# A minibinder against erythromycin esterase

The starting design is a 68-residue minibinder that rests a helix and its fourth strand against erythromycin esterase. All structures and binding outcomes here are computed predictions, not assay results.

Target: MGDARATDMGQRRGEVNIGQLMREEYGRGKVFNIGFTTHTGTVAAADDWDTPVQLKDVRKSMPGSWEHLFHKAAMPEFALDLRSGSQDLRAALEGPLLERAIGVIYRPRTERQSHYFYASLSNQFDAVIHLDETSALTPLEKAETYPFAV

Starting design: MLYLVLRTKSRSEMLKEILKRAKEILEEGEAIITAYYEDEDGNEKTVRLELEYPGGNPNLVFTFVKES

Co-folded model of the target and the binder:
């Protein structure tokens, strides 16, 4: 989640997330937020609240997003330290560019409207880890291990 | 639940170790990481990182660093 104040969704809606709460409670010097980005893969998510979790394909990230920018680096995985990194790195990742967030719900048909928002990565996270392709466990395996209603 | 203990010389090395295990962390969806690193003044720090990814969401990570 990171610090929602560094996203247009958080700025527009005044939303607070756990990354922001931890920074406010302990101070920025005592919290290290790590964000993960991916270009494609699979995710275990539902179509809507209170609907079954499914294994869904994550669409290839759209041009103009942080995920697509990182995909173009042609590395399967890498990490960026934004707290100790150079001023040039932090400036380059200030953006804003689009960022994709997938949570309990993933709606690929409306992905741009439902899951992309403008974000300043260097203001949102202290480090970013990019995995160009990720996978999730199948919904049946997750249901057997982590029941939906429990 | 994935439990990791990382003994690292710096924050940069901590990130490298997390990167090496990142696919496993995301596939598990939950992890507790205890990391040791040395700060700029040579003091050893112990941190506890809690990573929770219900449903394997690639963009939903929170962590915190607690000085020991």
């Amino acid at each position: 989640m990171g610090d929602a104040r560094a996203t247009d969704m958080g700025q527009r809606r005044g939303e607070v997330n756990i990354g922001q709460l931890m920074r406010e409670e302990y101070g920025r010097g005592k919290v290290f937020n790590i964000g993960f980005t991916t270009h494609t893969g699979t995710v275990a998510a539902a179509d809507d609240w209170d609907t079954p979790v499914q294994l869904k394909d994550v669409r290839k990230s759209m041009p103009g997003s942080w995920e697509h920018l990182f995909h173009k680096a042609a590395m399967p995985e890498f990490a960026l330290d934004l707290r100790s990194g150079s001023q040039d790195l932090r400036a380059a990742l200030e953006g804003p560019l689009l960022e994709r967030a997938i949570g309990v719900i993933y709606r690929p048909r409306t992905e741009r409207q439902s899951h992309y928002f403008y974000a300043s990565l260097s203001n949102q996270f202290d480090a970013v880890i990019h995995l160009d392709e990720t996978s999730a466990l199948t919904p049946l395996e997750k249901a057997e291990t982590y029941p939906f209603a429990v | 639940m994935l439990y990791l203990v990382l003994r690292t010389k710096s924050r940069s090395e901590m990130l490298k170790e997390i990167l090496k295990r990142a696919k496993e962390i995301l596939e598990e969806g939950e992890a507790i990481i205890t990391a040791y690193y040395e700060d700029e003044d040579g003091n050893e720090k112990t941190v506890r990182l809690e990573l929770e990814y219900p449903g394997g969401n690639p963009n939903l990570v929170f962590t915190f660093v607690k000085e020991s």

Along the binder's helix, R11 meets target F32 and S84, L15 covers target D81 and A127, and I18, L19, A22 and L26 reach target I129, F78, L131 and F36, respectively. The binder's fourth strand runs beside target strand K30–F36. Each mutant is made from, and compared with, the incumbent, the best design so far.

## 1. F62L, S68N

The predicted effect of F62L with S68N is neutral, so the incumbent stays. Binder L62 loses the phenylalanine's contact with target I18, while binder L15 picks up target I34. Neither residue at position 68 steadily touches the target.

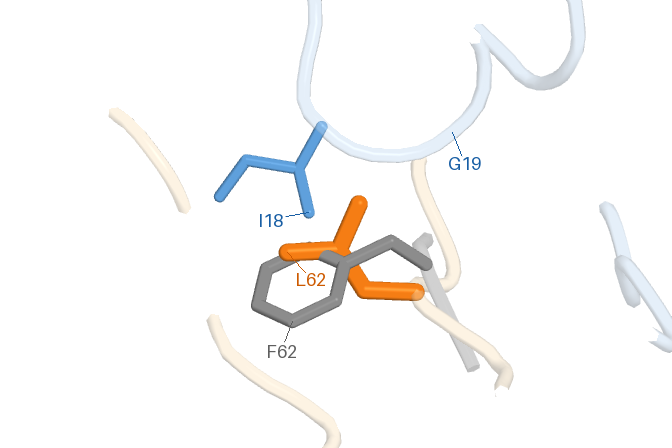
F62L near target I18 and G19, with the old side chain gray, the new orange and target residues blue. Only one of the repeated predictions is pictured each time, with dashes for its possible hydrogen bonds; the discussion ignores those that don't recur across predictions.

## 2. Y3E, L60P, F62L, K66D

Together, Y3E, L60P, F62L and K66D are predicted to stabilize the complex, and all carry forward. Binder positions 60 and 62 leave target M1 and I18, and P60, L62 and D66 form backbone hydrogen bonds with target F36, I34 and K30. This alternating pattern suggests better pairing of the strands, perhaps helped by proline's restricted backbone, though no change is isolated. Position 3 stays off the interface.

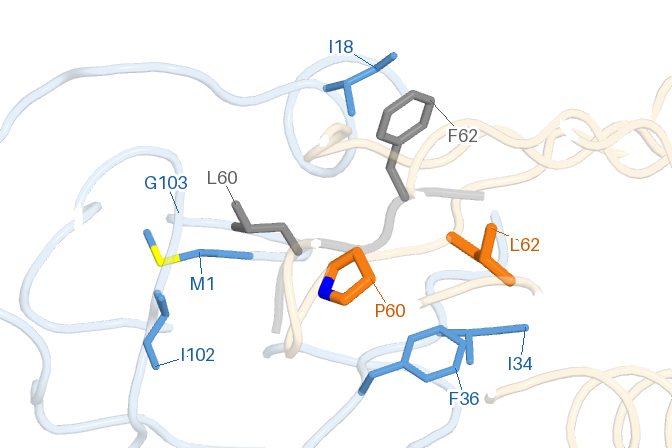
F62L and L60P with target M1, I18, I34 and F36.

## 3. A22L, E27P, P54S

With A22L, E27P and P54S, the design is far less likely to bind, by the model, and is dropped. No reliable arrangement emerges. Binder A22 lay against target L131, E27 against target L137, and P54 grazed target Y146. Leucine may crowd alanine's space, and proline may disturb the helix end.

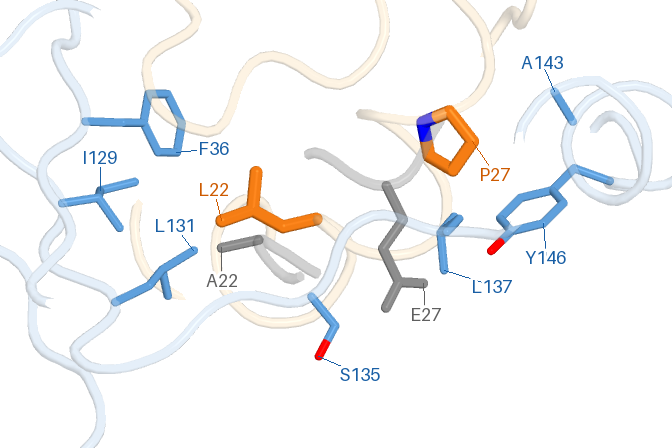
A22L and E27P near target F36, L131 and L137.

## 4. A22L, E30D, L62Y

A22L, E30D and L62Y have a strongly negative predicted effect and are discarded. Again the binder cannot be placed with confidence. The recurrence of A22L suggests crowding at target L131, but tyrosine might also fit poorly where binder L62 met target I34 and F36. Binder E30 had no lasting contact.

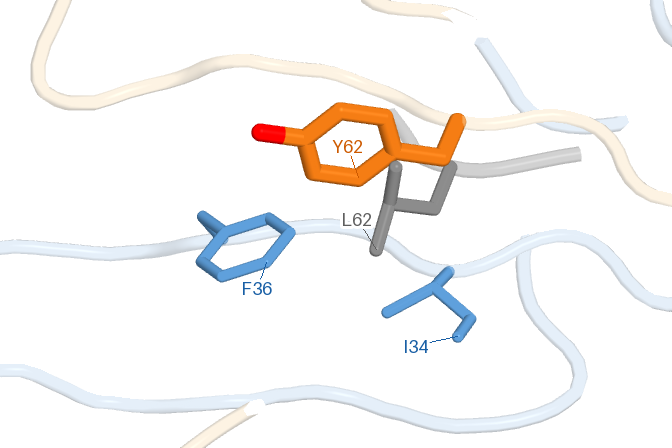
L62Y beside target I34 and F36.

## 5. R11Y, N43K, L62W

The mutant carrying R11Y, N43K and L62W is more likely to bind, by the model, and becomes the incumbent. Binder Y11 gives up arginine's hydrogen bond to target S84 but spreads across target F32, D81 and R83, plausibly a good setting for an uncharged ring. Binder W62 preserves the backbone bond to target I34, and K43 remains off the interface. Binder K23 also gains a hydrogen bond to the backbone of target E133.

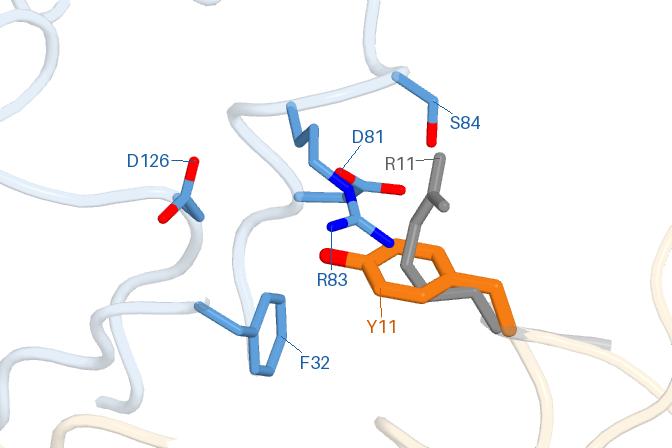
R11Y among target F32, D81, R83 and S84.

## 6. Y11R, Y37F

Y11R and Y37F are predicted to destabilize the complex and are not kept. Binder R11 still meets target F32 but brings a positive charge near target R83, a possible repulsion. Binder position 37 loses its faint contact with that arginine, and binder K23 releases target E133.

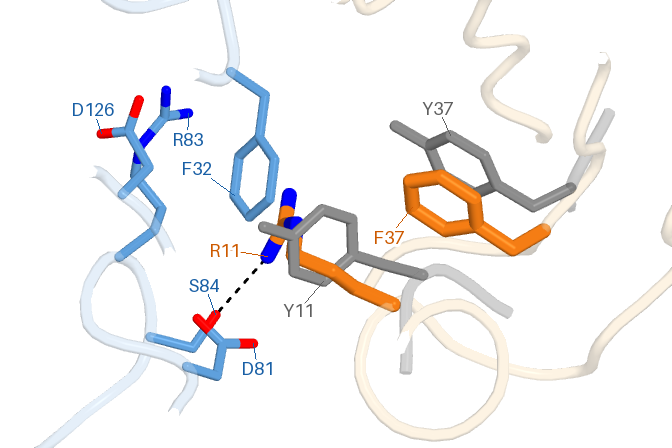
Y11R and Y37F near target F32 and R83.

## 7. K23N, T63I

For K23N with T63I, the predicted effect is negative, and the incumbent stands. Binder N23, shorter than lysine, loses the bond to target E133 and only brushes target L131. Binder I63 loses contact with target M22 and, lacking a hydroxyl, the hydrogen bond to target N33. Binder P60's backbone bond to target F36 also disappears, so lost polar contacts are a plausible cause.

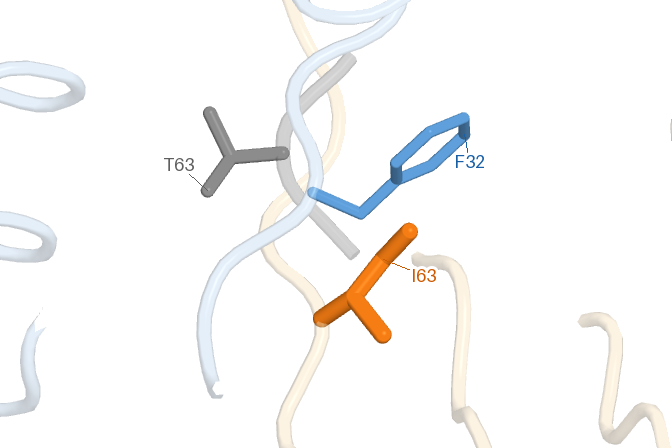
T63I near target F32, with the old binder overlaid on the new pose.

## 8. E27D, V65P

E27D and V65P are predicted to destabilize the complex greatly and are rejected. Binder E27 only grazed target S135, and V65 target M22 and K30, yet no dependable complex remains. The likelier cause lies in the backbone: proline lacks an amide hydrogen and may distort the pairing strand.

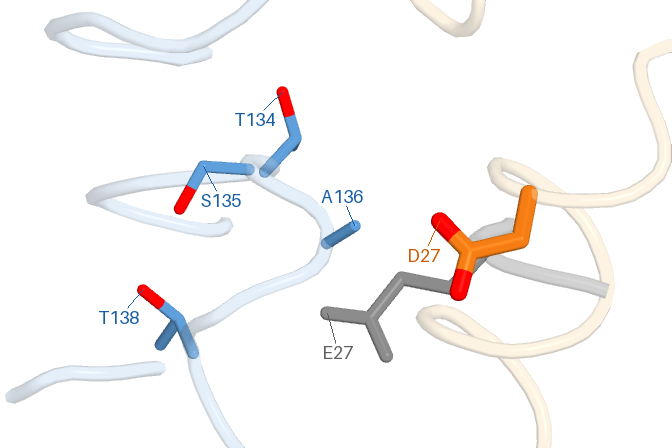
E27D near target T134, S135 and A136.

## 9. Y11R, E27S, S68N

Y11R, E27S and S68N leave the design less likely to bind, by the model, and none is retained. Binder R11 again approaches the like charge of target R83. Binder S27 finds target L137, while N68 loses a light touch on target K30. The whole binder shifts, separating its K23 from target E133 and its P58 from target V43 and I102, which may outweigh the contacts gained.

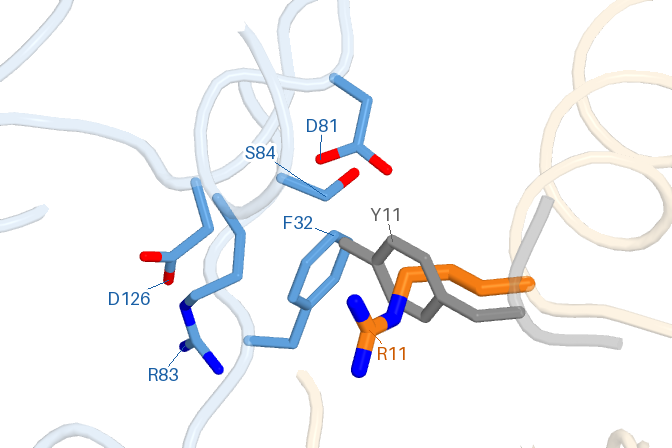
Y11R beside target F32, D81 and R83.

## 10. Y11R, E27Q, Y53N

The predicted effect of Y11R, E27Q and Y53N is positive, giving a new incumbent. Binder Q27 hydrogen-bonds to the backbone of target S135, which glutamate merely brushed; an amide can donate a hydrogen bond where a carboxylate cannot. Binder N53 lightly reaches target L137. Binder R11 is still near target R83, but both it and binder E40 now bond to target S84. Arginine's value here seems to depend on the accompanying changes.

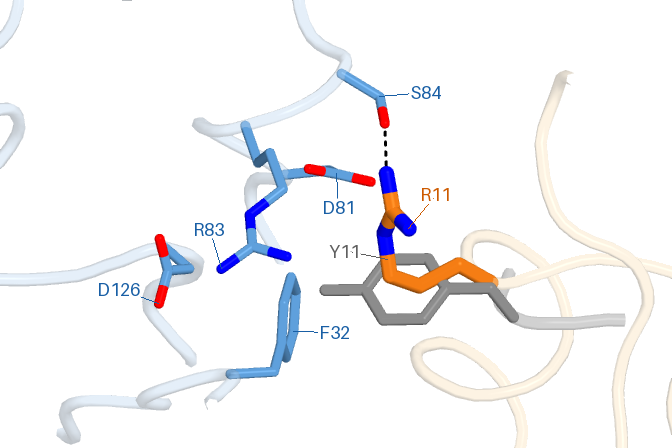
Y11R with target F32, R83 and S84.

## 11. R11K, L19N, N57R

R11K, L19N and N57R make the design much less likely to bind, by the model, and are set aside. Its placement becomes uncertain. Binder L19 rested on target E77 and F78, where polar asparagine may be costly to bury. The other changes put at risk binder R11's bond to target S84 and N57's slight contact with target I102.

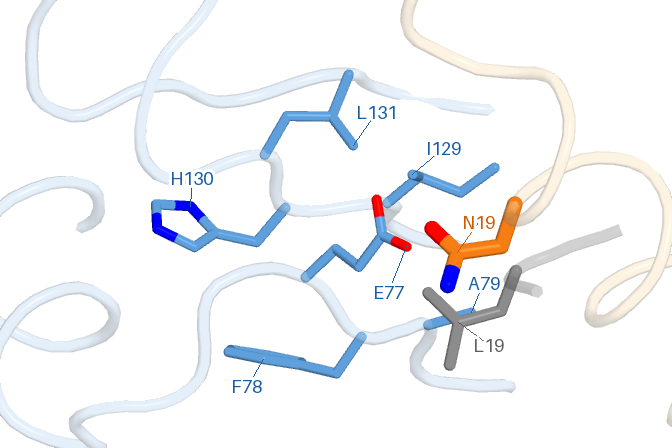
L19N near target E77, F78 and I129.

## 12. R11L, G29K, E40Y, F64L

R11L, G29K, E40Y and F64L are predicted to destabilize the complex sharply, so the incumbent holds. Binder L11 keeps target F32, but neither it nor Y40 bonds to target S84. Binder position 64 trades its backbone bond to target F32 and its packing against I34 for contact with target Y26. Helix and strand may thus both lose anchors. Position 29 remains out of contact.

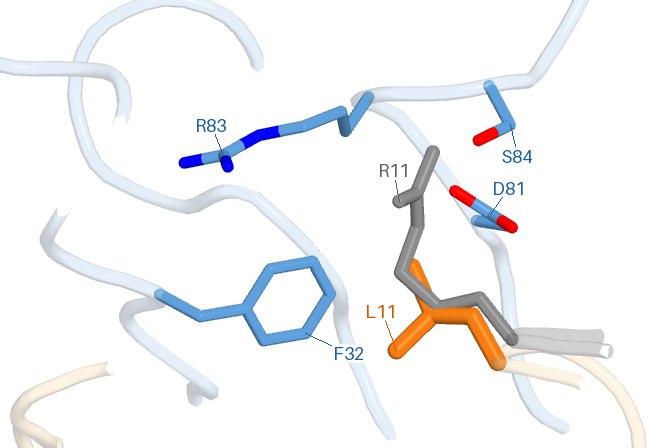
R11L near target F32 and S84.

## 13. L15F, L19V

Pairing L15F with L19V has a large negative predicted effect, and neither is kept. Binder F15 adds target I34 to leucine's contacts, while V19 exchanges target F78 for A79 and I129. Elsewhere, binder K23 and E40 lose their hydrogen bonds to target E133 and S84. Redistributing bulk may seat the helix less well, though the contacts hardly explain so large a decline.

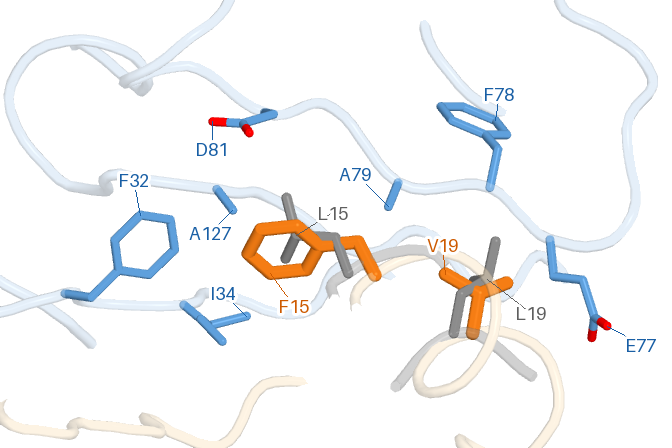
L15F and L19V among target F32, I34, F78 and A79.

## 14. S12V, A22G, E28D

With S12V, A22G and E28D, the predicted effect is strongly negative, and the mutant is dropped. Binder position 12 still grazes target D81, and position 22 target F36 and L131, while position 28 drifts from target L137 to K142. Binder E40 loses target S84. These modest differences explain little; glycine and valine, both poor helix formers, may weaken the helix itself.

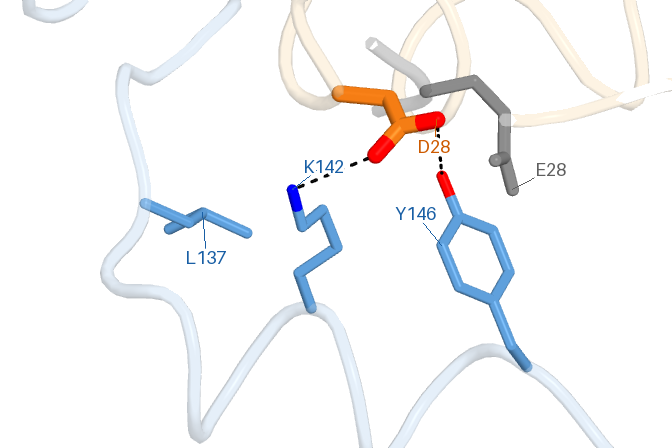
E28D near target L137, K142 and Y146.

## 15. R11W, L15V, N59F, F64V

The combination of R11W, L15V, N59F and F64V is far less likely to bind, by the model, and is discarded. No trustworthy placement remains. Binder R11, L15 and F64 all engaged target F32, and binder N59 bonded to the backbone of target I102. Reshaping so much around target F32 at once may spoil the fit.

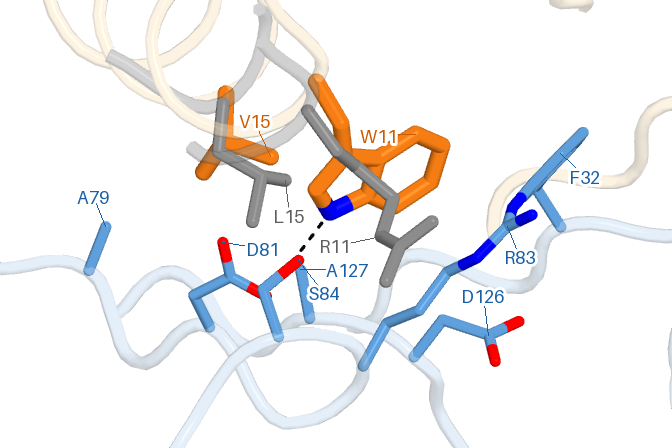
R11W and L15V around target F32, D81 and A127.

## 16. L15I, W62L

L15I and W62L are predicted to stabilize the complex and join the incumbent. Binder I15 keeps target F32 and D81 but leaves A127, and binder L62 retains tryptophan's backbone bond to target I34 and packing against F36. Binder I18 now meets target I129, and binder A22 and L26 settle against target F36. This nonpolar packing may offset the hydrogen bonds lost by binder K23 and E40.

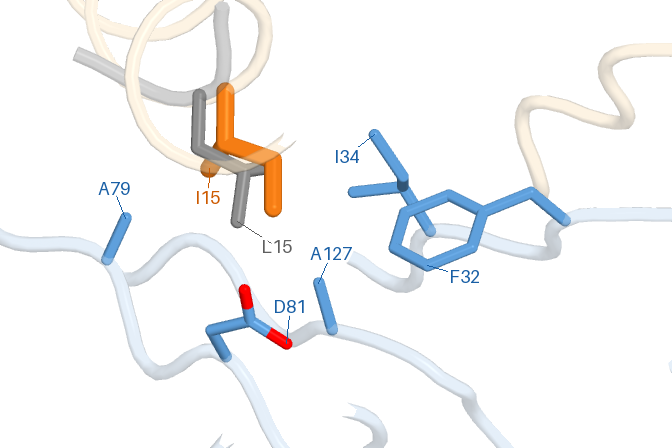
L15I among target F32, D81 and A127.

## 17. V47L, L49A

V47L with L49A has a positive predicted effect, and both are kept. On the binder's third strand, L47 just reaches target F32, while position 49 stays off the interface. Binder A22 and V61 lose packing against target F36 and N33, respectively. The contacts do not explain the gain, which may reflect repacking within the binder.

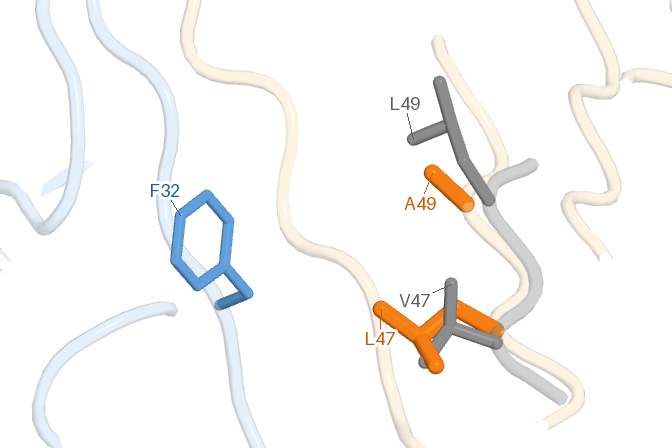
V47L and L49A with target F32.

## The final design

Mutant 17 is the best overall, with a confidently modelled interface, and is far more likely to bind than the start, by the model. It carries Y3E, L15I, E27Q, N43K, V47L, L49A, Y53N, L60P, F62L and K66D.

Final design: MLELVLRTKSRSEMIKEILKRAKEILQEGEAIITAYYEDEDGKEKTLRAELENPGGNPNPVLTFVDES

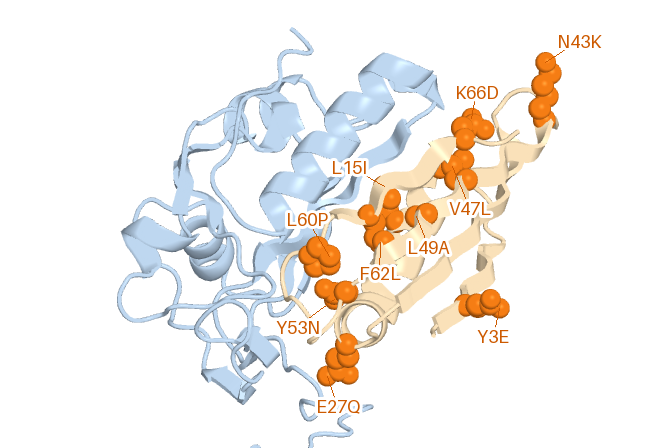
The final complex, target pale blue and binder pale orange, with side chains that differ from the start as orange spheres.

## What this target wants

The predictions favor a binder strand whose P60, L62, F64 and D66 pair through the backbone with target F36, I34, F32 and K30. Binder position 62 accepts leucine or tryptophan, while 63 appears to prefer a hydroxyl for target N33.

On the binder's helix, they favor leucine or isoleucine at 15, 18, 19 and 26, a small alanine at 22, and glutamine at 27 to reach the backbone of target S135. Binder position 11 covers target F32, either as tyrosine or as arginine bonded to target S84.

They disfavor proline at binder 27 or 65, leucine or glycine at 22, smaller or polar residues at 19, and loss of the aromatic ring at 64. Because every mutant combines changes, each of these preferences remains an inference.